The target is a WYL domain-containing protein from Sinobaca.

Target sequence: MEGILERAMEEQAPVQLVYESKSGITQRTITIYKNDTERIIAYCHSKKAVRSFRKRCILAVQPIKKRYPAVI

Starting nanobody, numbered sequentially rather than by an antibody scheme: QVQLVESGGGLVQAGGSLKVSCAASGRTSSISITAWFRQAPGKEREFVSGIYSDGDTDYADSVKGRFTISRDNTKNTVSLQMDSLKPEDTAVYYCAASSFLRIDDWYAGLFDYWGQGTQVTVSS

Predicted starting complex, target first:
């Protein structure tokens, strides 16, 4: 997991995050800003906001294929 | 660089009121969020209240309805009006600032600038 987080942050590549919080399990697309010892700080694309995620509550992380913006 | 200076702390009786203020100087145009945190002896620093540059506010449940955060952009000052004070409100109150436009949690690690703190003591 740590290697995936570090590479995704360095590349600014979005990842799919499965996260367990008090309100349940969520799946989010994030771009990682910081990779600290116990937490990551990341932009959550669906909320358009920055938050922290506790590493011990991350159930899964995987790279996603880049989506190019639709040209209109 | 941003500098933050808190003022207005002191001793007050339970049920009383106090206003603390945070003056910002330096590159203040980079500030998007200002917040108050507090730390009581032997406890972790906790979020109290925050205000965005667009005027949106948020409060910890423990202070909601008693505390009011406000901003005076002409003086680069953010204030926290604290009413109906309780002994458990006793803490050092810290002003903090962040350049993030929006946040989804009030984690102290999202804030890059901090003041020195001002003591608020609520006696019974």
């Amino acid at each position: 997991m740590e290697g995936i987080l570090e590479r995704a942050m360095e590349e600014q590549a979005p990842v799919q995050l499965v996260y367990e919080s008090k309100s349940g399990i969520t799946q989010r697309t994030i771009t990682i800003y910081k990779n600290d010892t116990e937490r990551i700080i990341a932009y959550c694309h669906s909320k358009k906001a920055v938050r922290s995620f506790r590493k011990r509550c991350i159930l899964a992380v995987q790279p996603i294929k880049k989506r190019y913006p639709a040209v209109i | 660089q941003v500098q933050l200076v808190e003022s207005g702390g002191g001793l007050v009786q339970a049920g009383g009121s106090l206003k603390v203020s945070c003056a910002a100087s330096g590159r203040t145009s980079s500030i998007s969020i200002t917040a108050w945190f507090r730390q009581a002896p032997g406890k972790e620093r906790e979020f109290v209240s925050g205000i965005y540059s667009d005027g949106d506010t948020d409060y910890a449940d423990s202070v909601k309805g008693r505390f009011t955060i406000s901003r005076d952009n002409t003086k680069n000052t953010v204030s926290l009006q604290m009413d109906s004070l309780k002994p458990e409100d006793t803490a050092v109150y810290y002003c903090a600032a962040s350049s993030f436009l929006r946040i989804d949690d009030w984690y102290a690690g999202l804030f890059d600038y901090w003041g020195q703190g001002t003591q608020v003591t609520v006696s019974s």

Every structure and every effect on binding described here comes from computation, not experiment.

## Trial 1: G109E

G109, in the binder's CDR3 loop, only grazes target I41. G109E yields a binder predicted to grip far less firmly than the parent, meaning the best design so far, and is discarded. The variant cannot be placed reliably on the target, so its contacts are unknown. This position may need glycine's small size or backbone freedom.

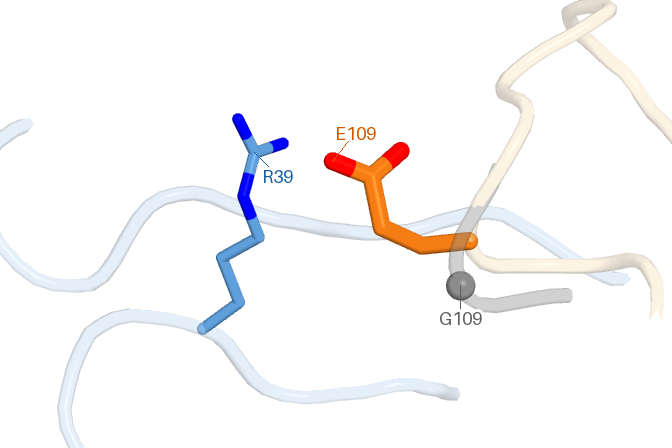
G109E near target R39, with the old side chain in gray, the new one in orange and target residues in blue. These views use one predicted model apiece and draw its polar contacts as dashes; only those that persist from model to model count as bonds in the text.

## Trial 2: F100V and I103F

Binder F100 rests against target Y33, I41 and V50, while binder I103 brushes target A49 and V50. The pair is flagged as probably looser than the parent. No dependable pose emerges. Valine may cover the hydrophobic patch less well than a ring does, but either mutation could be responsible.

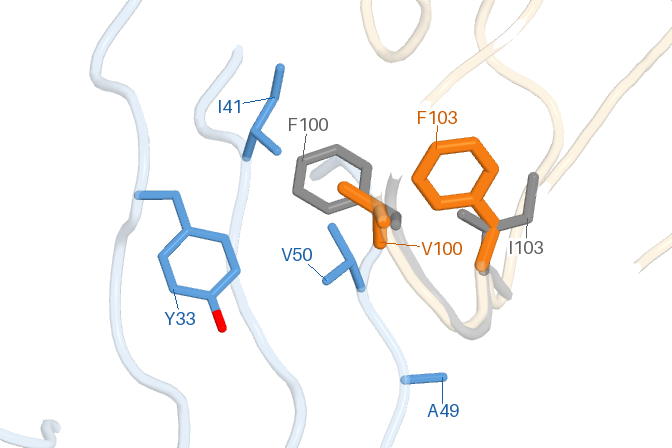
F100V and I103F with target Y33, I41, A49 and V50.

## Trial 3: D105L and G109R

Binder D105 lies against target R51 and hydrogen-bonds to the backbone and side chain of target S52; binder G109 skims target I41. Predicted affinity after these mutations stands far below the parent's. The pose is uncertain, but leucine's side chain cannot form aspartate's hydrogen bonds, and replacing the glycine may add to the cost.

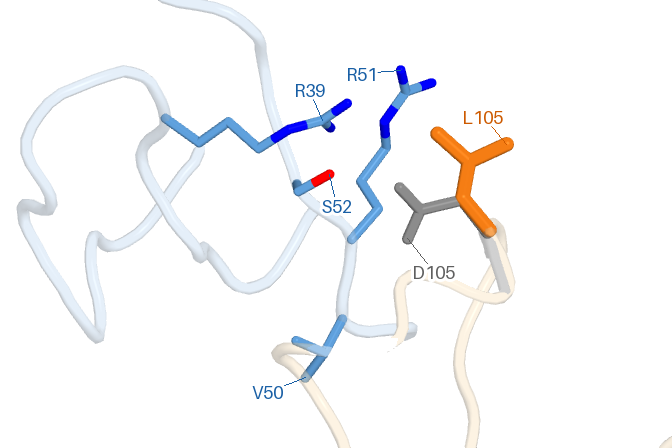
D105L, overlaid on the parent's pose, with target R39, V50, R51 and S52.

## Trial 4: Y107L and G109L

Binder Y107 leans on target R39 and S52, while binder G109 hardly reaches target I41. The two leucines yield a binder expected to hold the target less firmly than the parent. Without a trustworthy pose, losing the ring and adding bulk at 109 remain equally plausible causes.

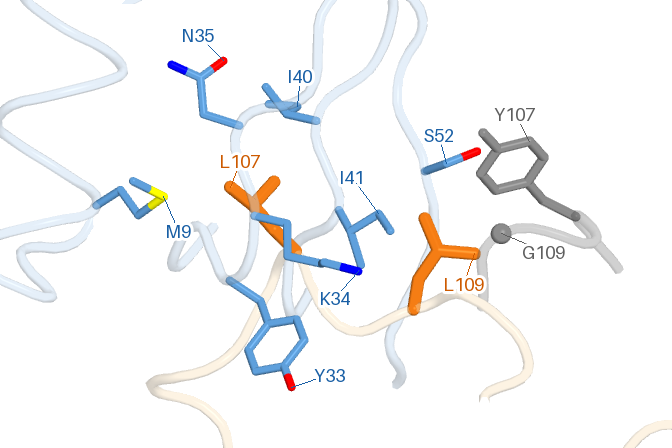
Y107L and G109L, overlaid on the parent's pose, with target residues including Y33, K34, I41 and S52.

## Trial 5: F100S and Y107L

Binder F100 contacts target Y33, I41 and V50, and binder Y107 contacts target R39 and S52. The prediction flags this variant as far looser than the parent. Its placement is unresolved, though removing both aromatic rings probably gives up much of the buried surface.

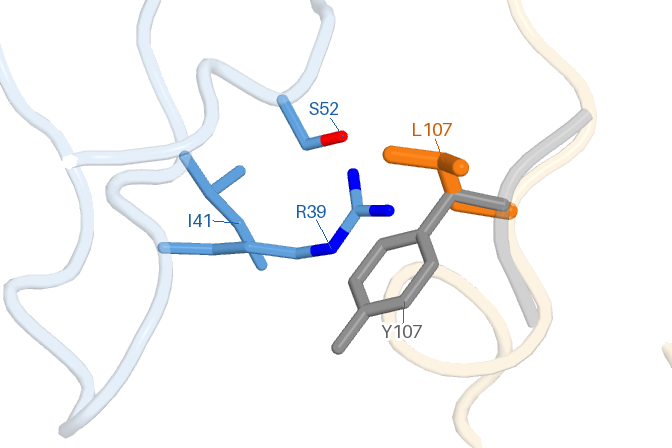
Y107L, overlaid on the parent's pose, with target R39, I41 and S52.

## Trial 6: I103K and L110I

Binder I103 lightly touches target A49 and V50, and binder L110 sits on target I41. Computed affinity falls far below the parent's, with no reliable pose. Lysine may be unwelcome near target K47 and R51, which are also positive, but this trial alone cannot separate the mutations.

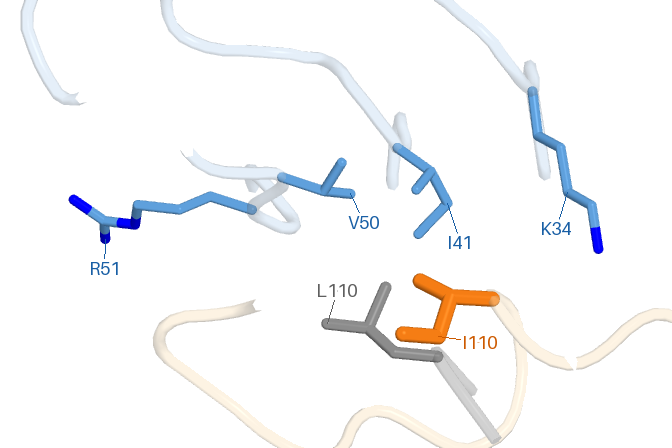
L110I with target K34, I41, V50 and R51.

## Trial 7: D104E and L110I

Binder D104 packs against target K47 and R51, forms a salt bridge with K47 and shares a backbone hydrogen bond with target V50. Binder L110 touches target I41. These mutations yield a binder predicted to grip more firmly than the parent, and both are carried forward.

E104 keeps the packing and backbone bond, but its salt bridge now goes to target R28, plausibly because glutamate reaches one carbon farther. I110 stays on target I41. Binder Y107 also gains contact with I41, and binder G109 gains a backbone hydrogen bond to target K34. Neither mutation earns sole credit, although the result points to I103K as the likelier problem in trial 6.

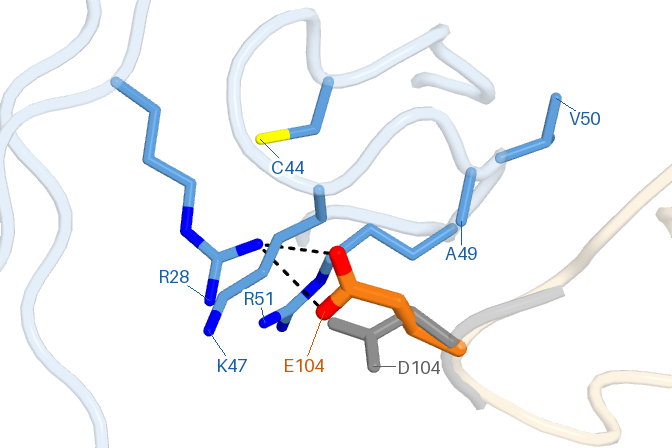
D104E with target R28, C44, K47, A49, V50 and R51.

## Trial 8: L101P

Binder L101 lies in CDR3 but makes no lasting contact with the target. L101P is flagged as probably tighter than the parent, and the variant becomes the new parent. P101 makes no lasting contact either, so contacts do not explain the gain. Proline restricts the backbone and may help hold the loop in its binding shape.

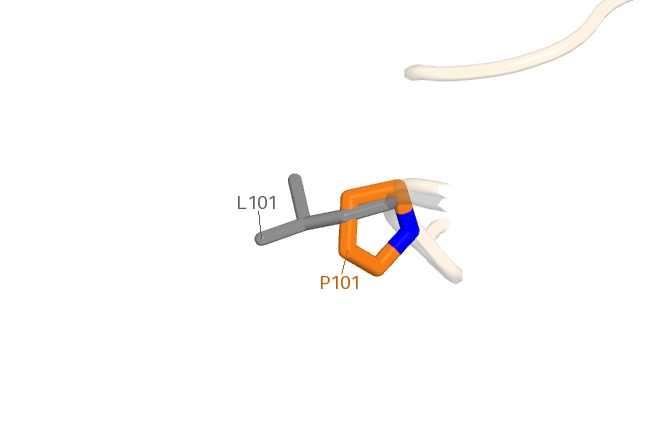
L101P, with no target residue close enough to draw.

## Trial 9: I103V and Y107D

In the current parent, I103 rests on target V50, and Y107 on target R39, I41 and S52. Modelled affinity after the two mutations stands far below the parent's.

V103 only grazes target A49 and V50. D107 forms a salt bridge with target R39 but loses I41, and binder D105 stops packing against target S52. The new charge pair apparently cannot make up for the lost packing.

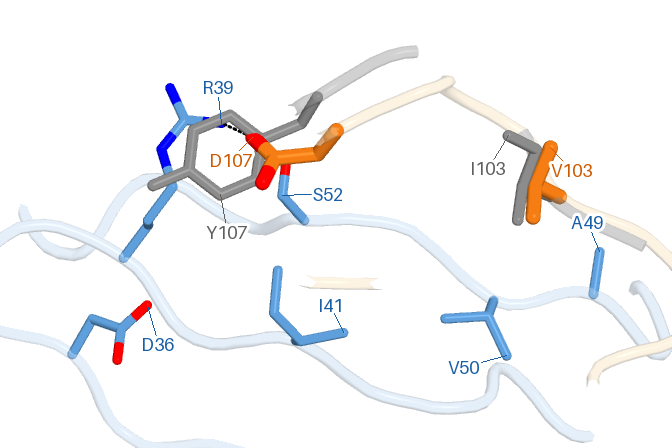
Y107D and I103V with target D36, R39, I41, A49, V50 and S52.

## Trial 10: F100H and Y107E

Binder F100 now touches target Y33 and V50, while binder Y107 spans target R39, I41 and S52. The pair yields a far weaker predicted grip than the parent's.

H100 keeps the same partners. E107 makes a salt bridge with target R39 and retains S52, but loses I41. That loss may matter, as may putting a more polar ring on the hydrophobic patch.

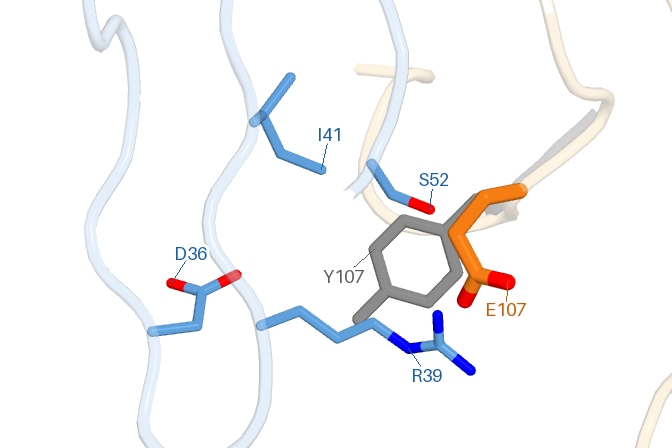
Y107E with target D36, R39, I41 and S52.

## Trial 11: Y107T and D112N

Binder Y107 covers target R39, I41 and S52, and the parent's D112 forms a salt bridge with target K34. This combination is predicted to be far looser than the parent.

T107 keeps target R39 and hydrogen-bonds to S52, yet misses I41. Neutral N112 scarcely touches target K34. Both the lost hydrophobic contact and the lost charge pair could contribute.

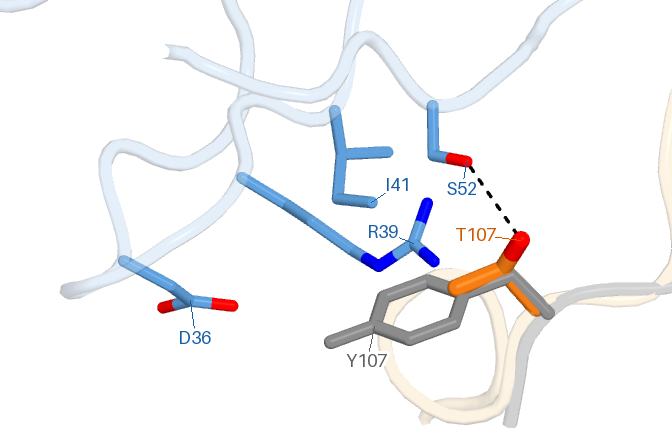
Y107T with target D36, R39, I41 and S52.

## Trial 12: D105I and G109W

Binder D105 packs against target R51 and S52 and hydrogen-bonds to the latter; the backbone of binder G109 bonds to target K34. Expected affinity drops far below the parent's. There is no convincing pose to inspect, but isoleucine offers no side-chain hydrogen bonds, and tryptophan may not fit where glycine does.

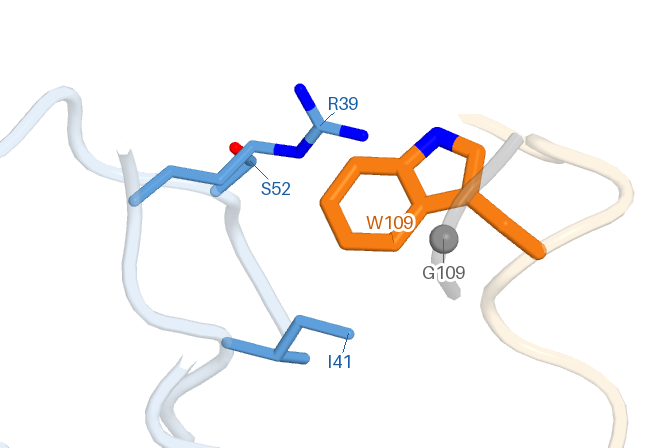
G109W with target R39, I41 and S52.

## Trial 13: I103V and E104R

Binder I103 touches target V50. In this parent, E104 forms salt bridges with target R28 and R51, packs against K47, A49 and R51, and bonds to the V50 backbone. The mutations yield a binder modelled as gripping far less firmly.

R104 preserves the packing and backbone bond, but loses the salt bridges and puts a positive charge beside target K47. Repulsion is a likely cause, though V103 also has less contact with target V50.

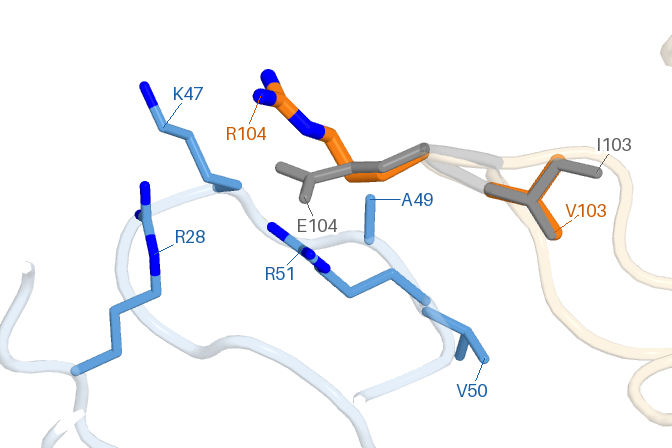
E104R and I103V with target R28, K47, A49, V50 and R51.

## Trial 14: D105L and G109S

Binder D105 hydrogen-bonds to target S52, and binder G109 to target K34. The prediction marks this pair as far looser than the parent.

L105 keeps only its packing against target R51, while S109 bonds to target S52 instead of K34. Binder F100 gains target I41, but binder Y107 and I110 both lose it, and Y107 also leaves target R39. Such widespread changes suggest that the loop sits differently.

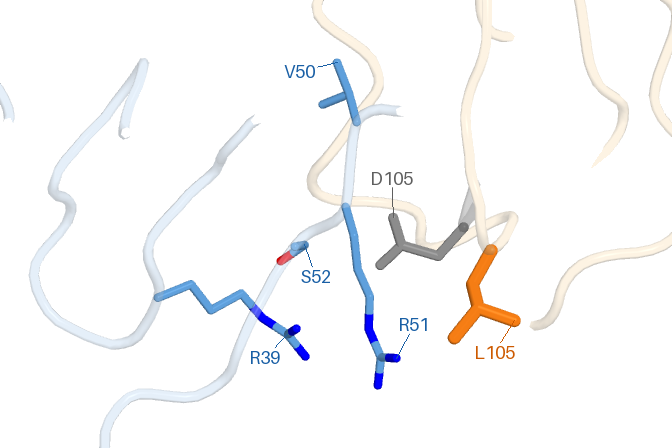
D105L with target R39, V50, R51 and S52.

## Trial 15: I103L and Y107V

Binder I103 meets target V50, and binder Y107 meets target R39, I41 and S52. Predicted affinity after these mutations stands below the parent's.

L103 retains its contact, whereas V107 keeps only target S52, and binder D105 no longer packs against that serine. Valine is hydrophobic but probably too short to stand in for tyrosine.

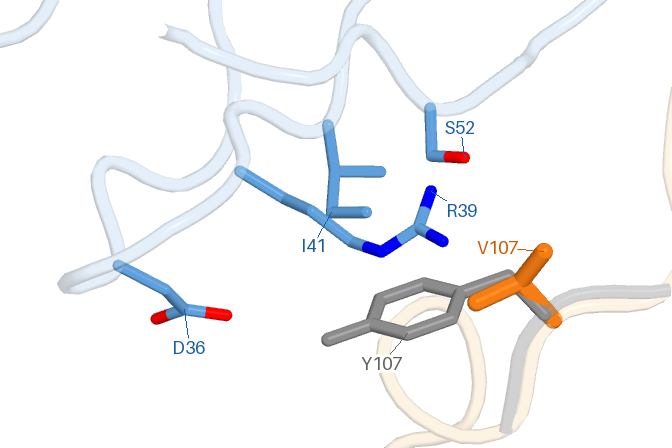
Y107V with target D36, R39, I41 and S52.

## Trial 16: D105N and D112N

Binder D105 engages target R51 and S52, and binder D112 pairs with target K34. Changing both acids to amides yields a binder expected to hold far less firmly than the parent.

N105 keeps the hydrogen bonds to target S52, though not the packing against it, and N112 has no steady partner. Since the side-chain shapes hardly change, negative charge probably matters at one or both positions.

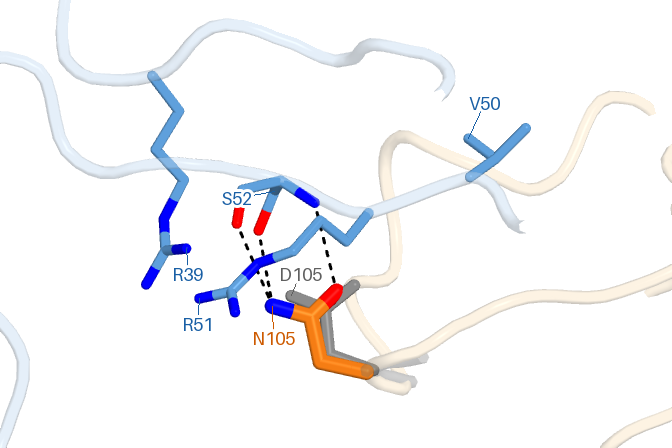
D105N with target R39, V50, R51 and S52.

## Trial 17: S98T and F100Y

Binder S98 has no persistent target contact, and binder F100 lies against target Y33 and V50. The pair is flagged as probably tighter than the parent, and both mutations are kept.

T98 still has no steady partner, and Y100 touches the same residues, so the contacts leave the gain unexplained. Tyrosine preserves the aromatic packing and threonine might stiffen the loop, but neither is tested alone.

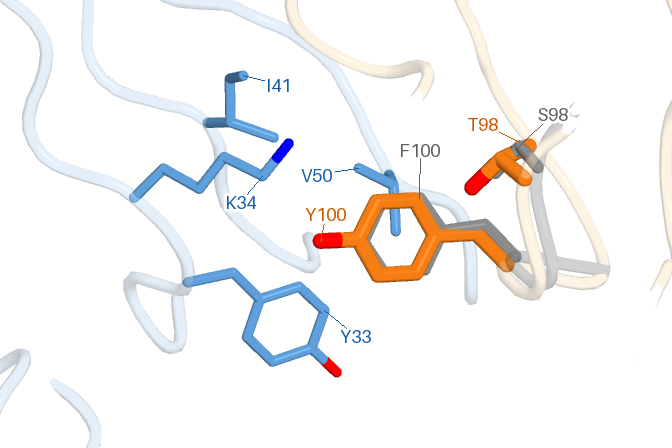
F100Y and S98T with target Y33, K34, I41 and V50.

## Trial 18: Y107T and I110S

Binder Y107 contacts target R39, I41 and S52, while binder I110 contacts target I41 and R51. Computed affinity stands far below the parent's, and no reliable pose is found. Making both side chains small and polar probably uncovers target I41.

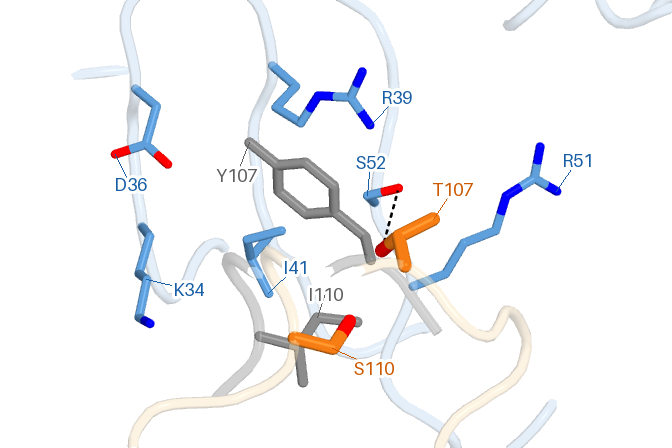
Y107T and I110S with target K34, D36, R39, I41, R51 and S52.

## What the predictions favor

The best design comes from trial 17 and carries S98T, F100Y, L101P, D104E and L110I, all in CDR3. It is predicted to bind far better than the starting nanobody, with moderate confidence in the modelled interface.

Final sequence: QVQLVESGGGLVQAGGSLKVSCAASGRTSSISITAWFRQAPGKEREFVSGIYSDGDTDYADSVKGRFTISRDNTKNTVSLQMDSLKPEDTAVYYCAATSYPRIEDWYAGIFDYWGQGTQVTVSS

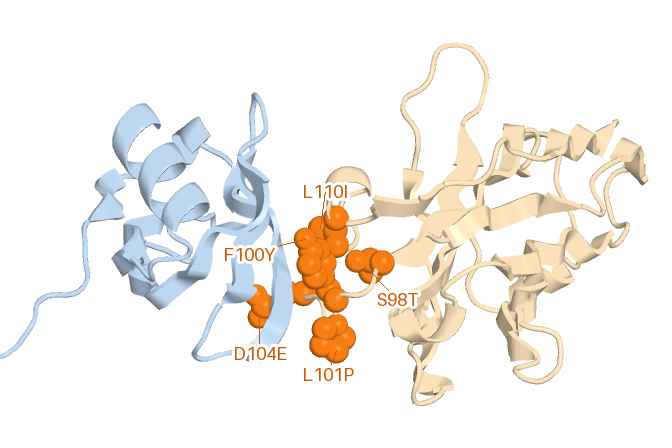
The final complex, with the target in pale blue, the binder in pale orange and side chains that differ from the start as orange spheres.

The predictions favor a CDR3 that covers hydrophobic residues on the target's strands and offers acids to the surrounding lysines and arginines. For packing, they favor tyrosine at binder position 100 against target Y33 and V50, tyrosine at 107 across target R39, I41 and S52, and an aliphatic residue such as isoleucine at 110 on target I41 and R51.

For polar contacts, they favor glutamate at 104 to reach target R28, aspartate at 105 to hydrogen-bond with target S52, and aspartate at 112 to pair with target K34. The backbone contributes too: binder R102 and E104 bond to target V50, and binder G109 to target K34. Proline is preferred at 101, perhaps for loop shape.

The predictions argue against replacing G109, removing the rings at 100 or 107, neutralizing the acids, or adding positive charge at 103 or 104. Even a new salt bridge does not rescue the variants that put an acid at 107. Most of these warnings rest on paired mutations, so the cost of each single change is less certain.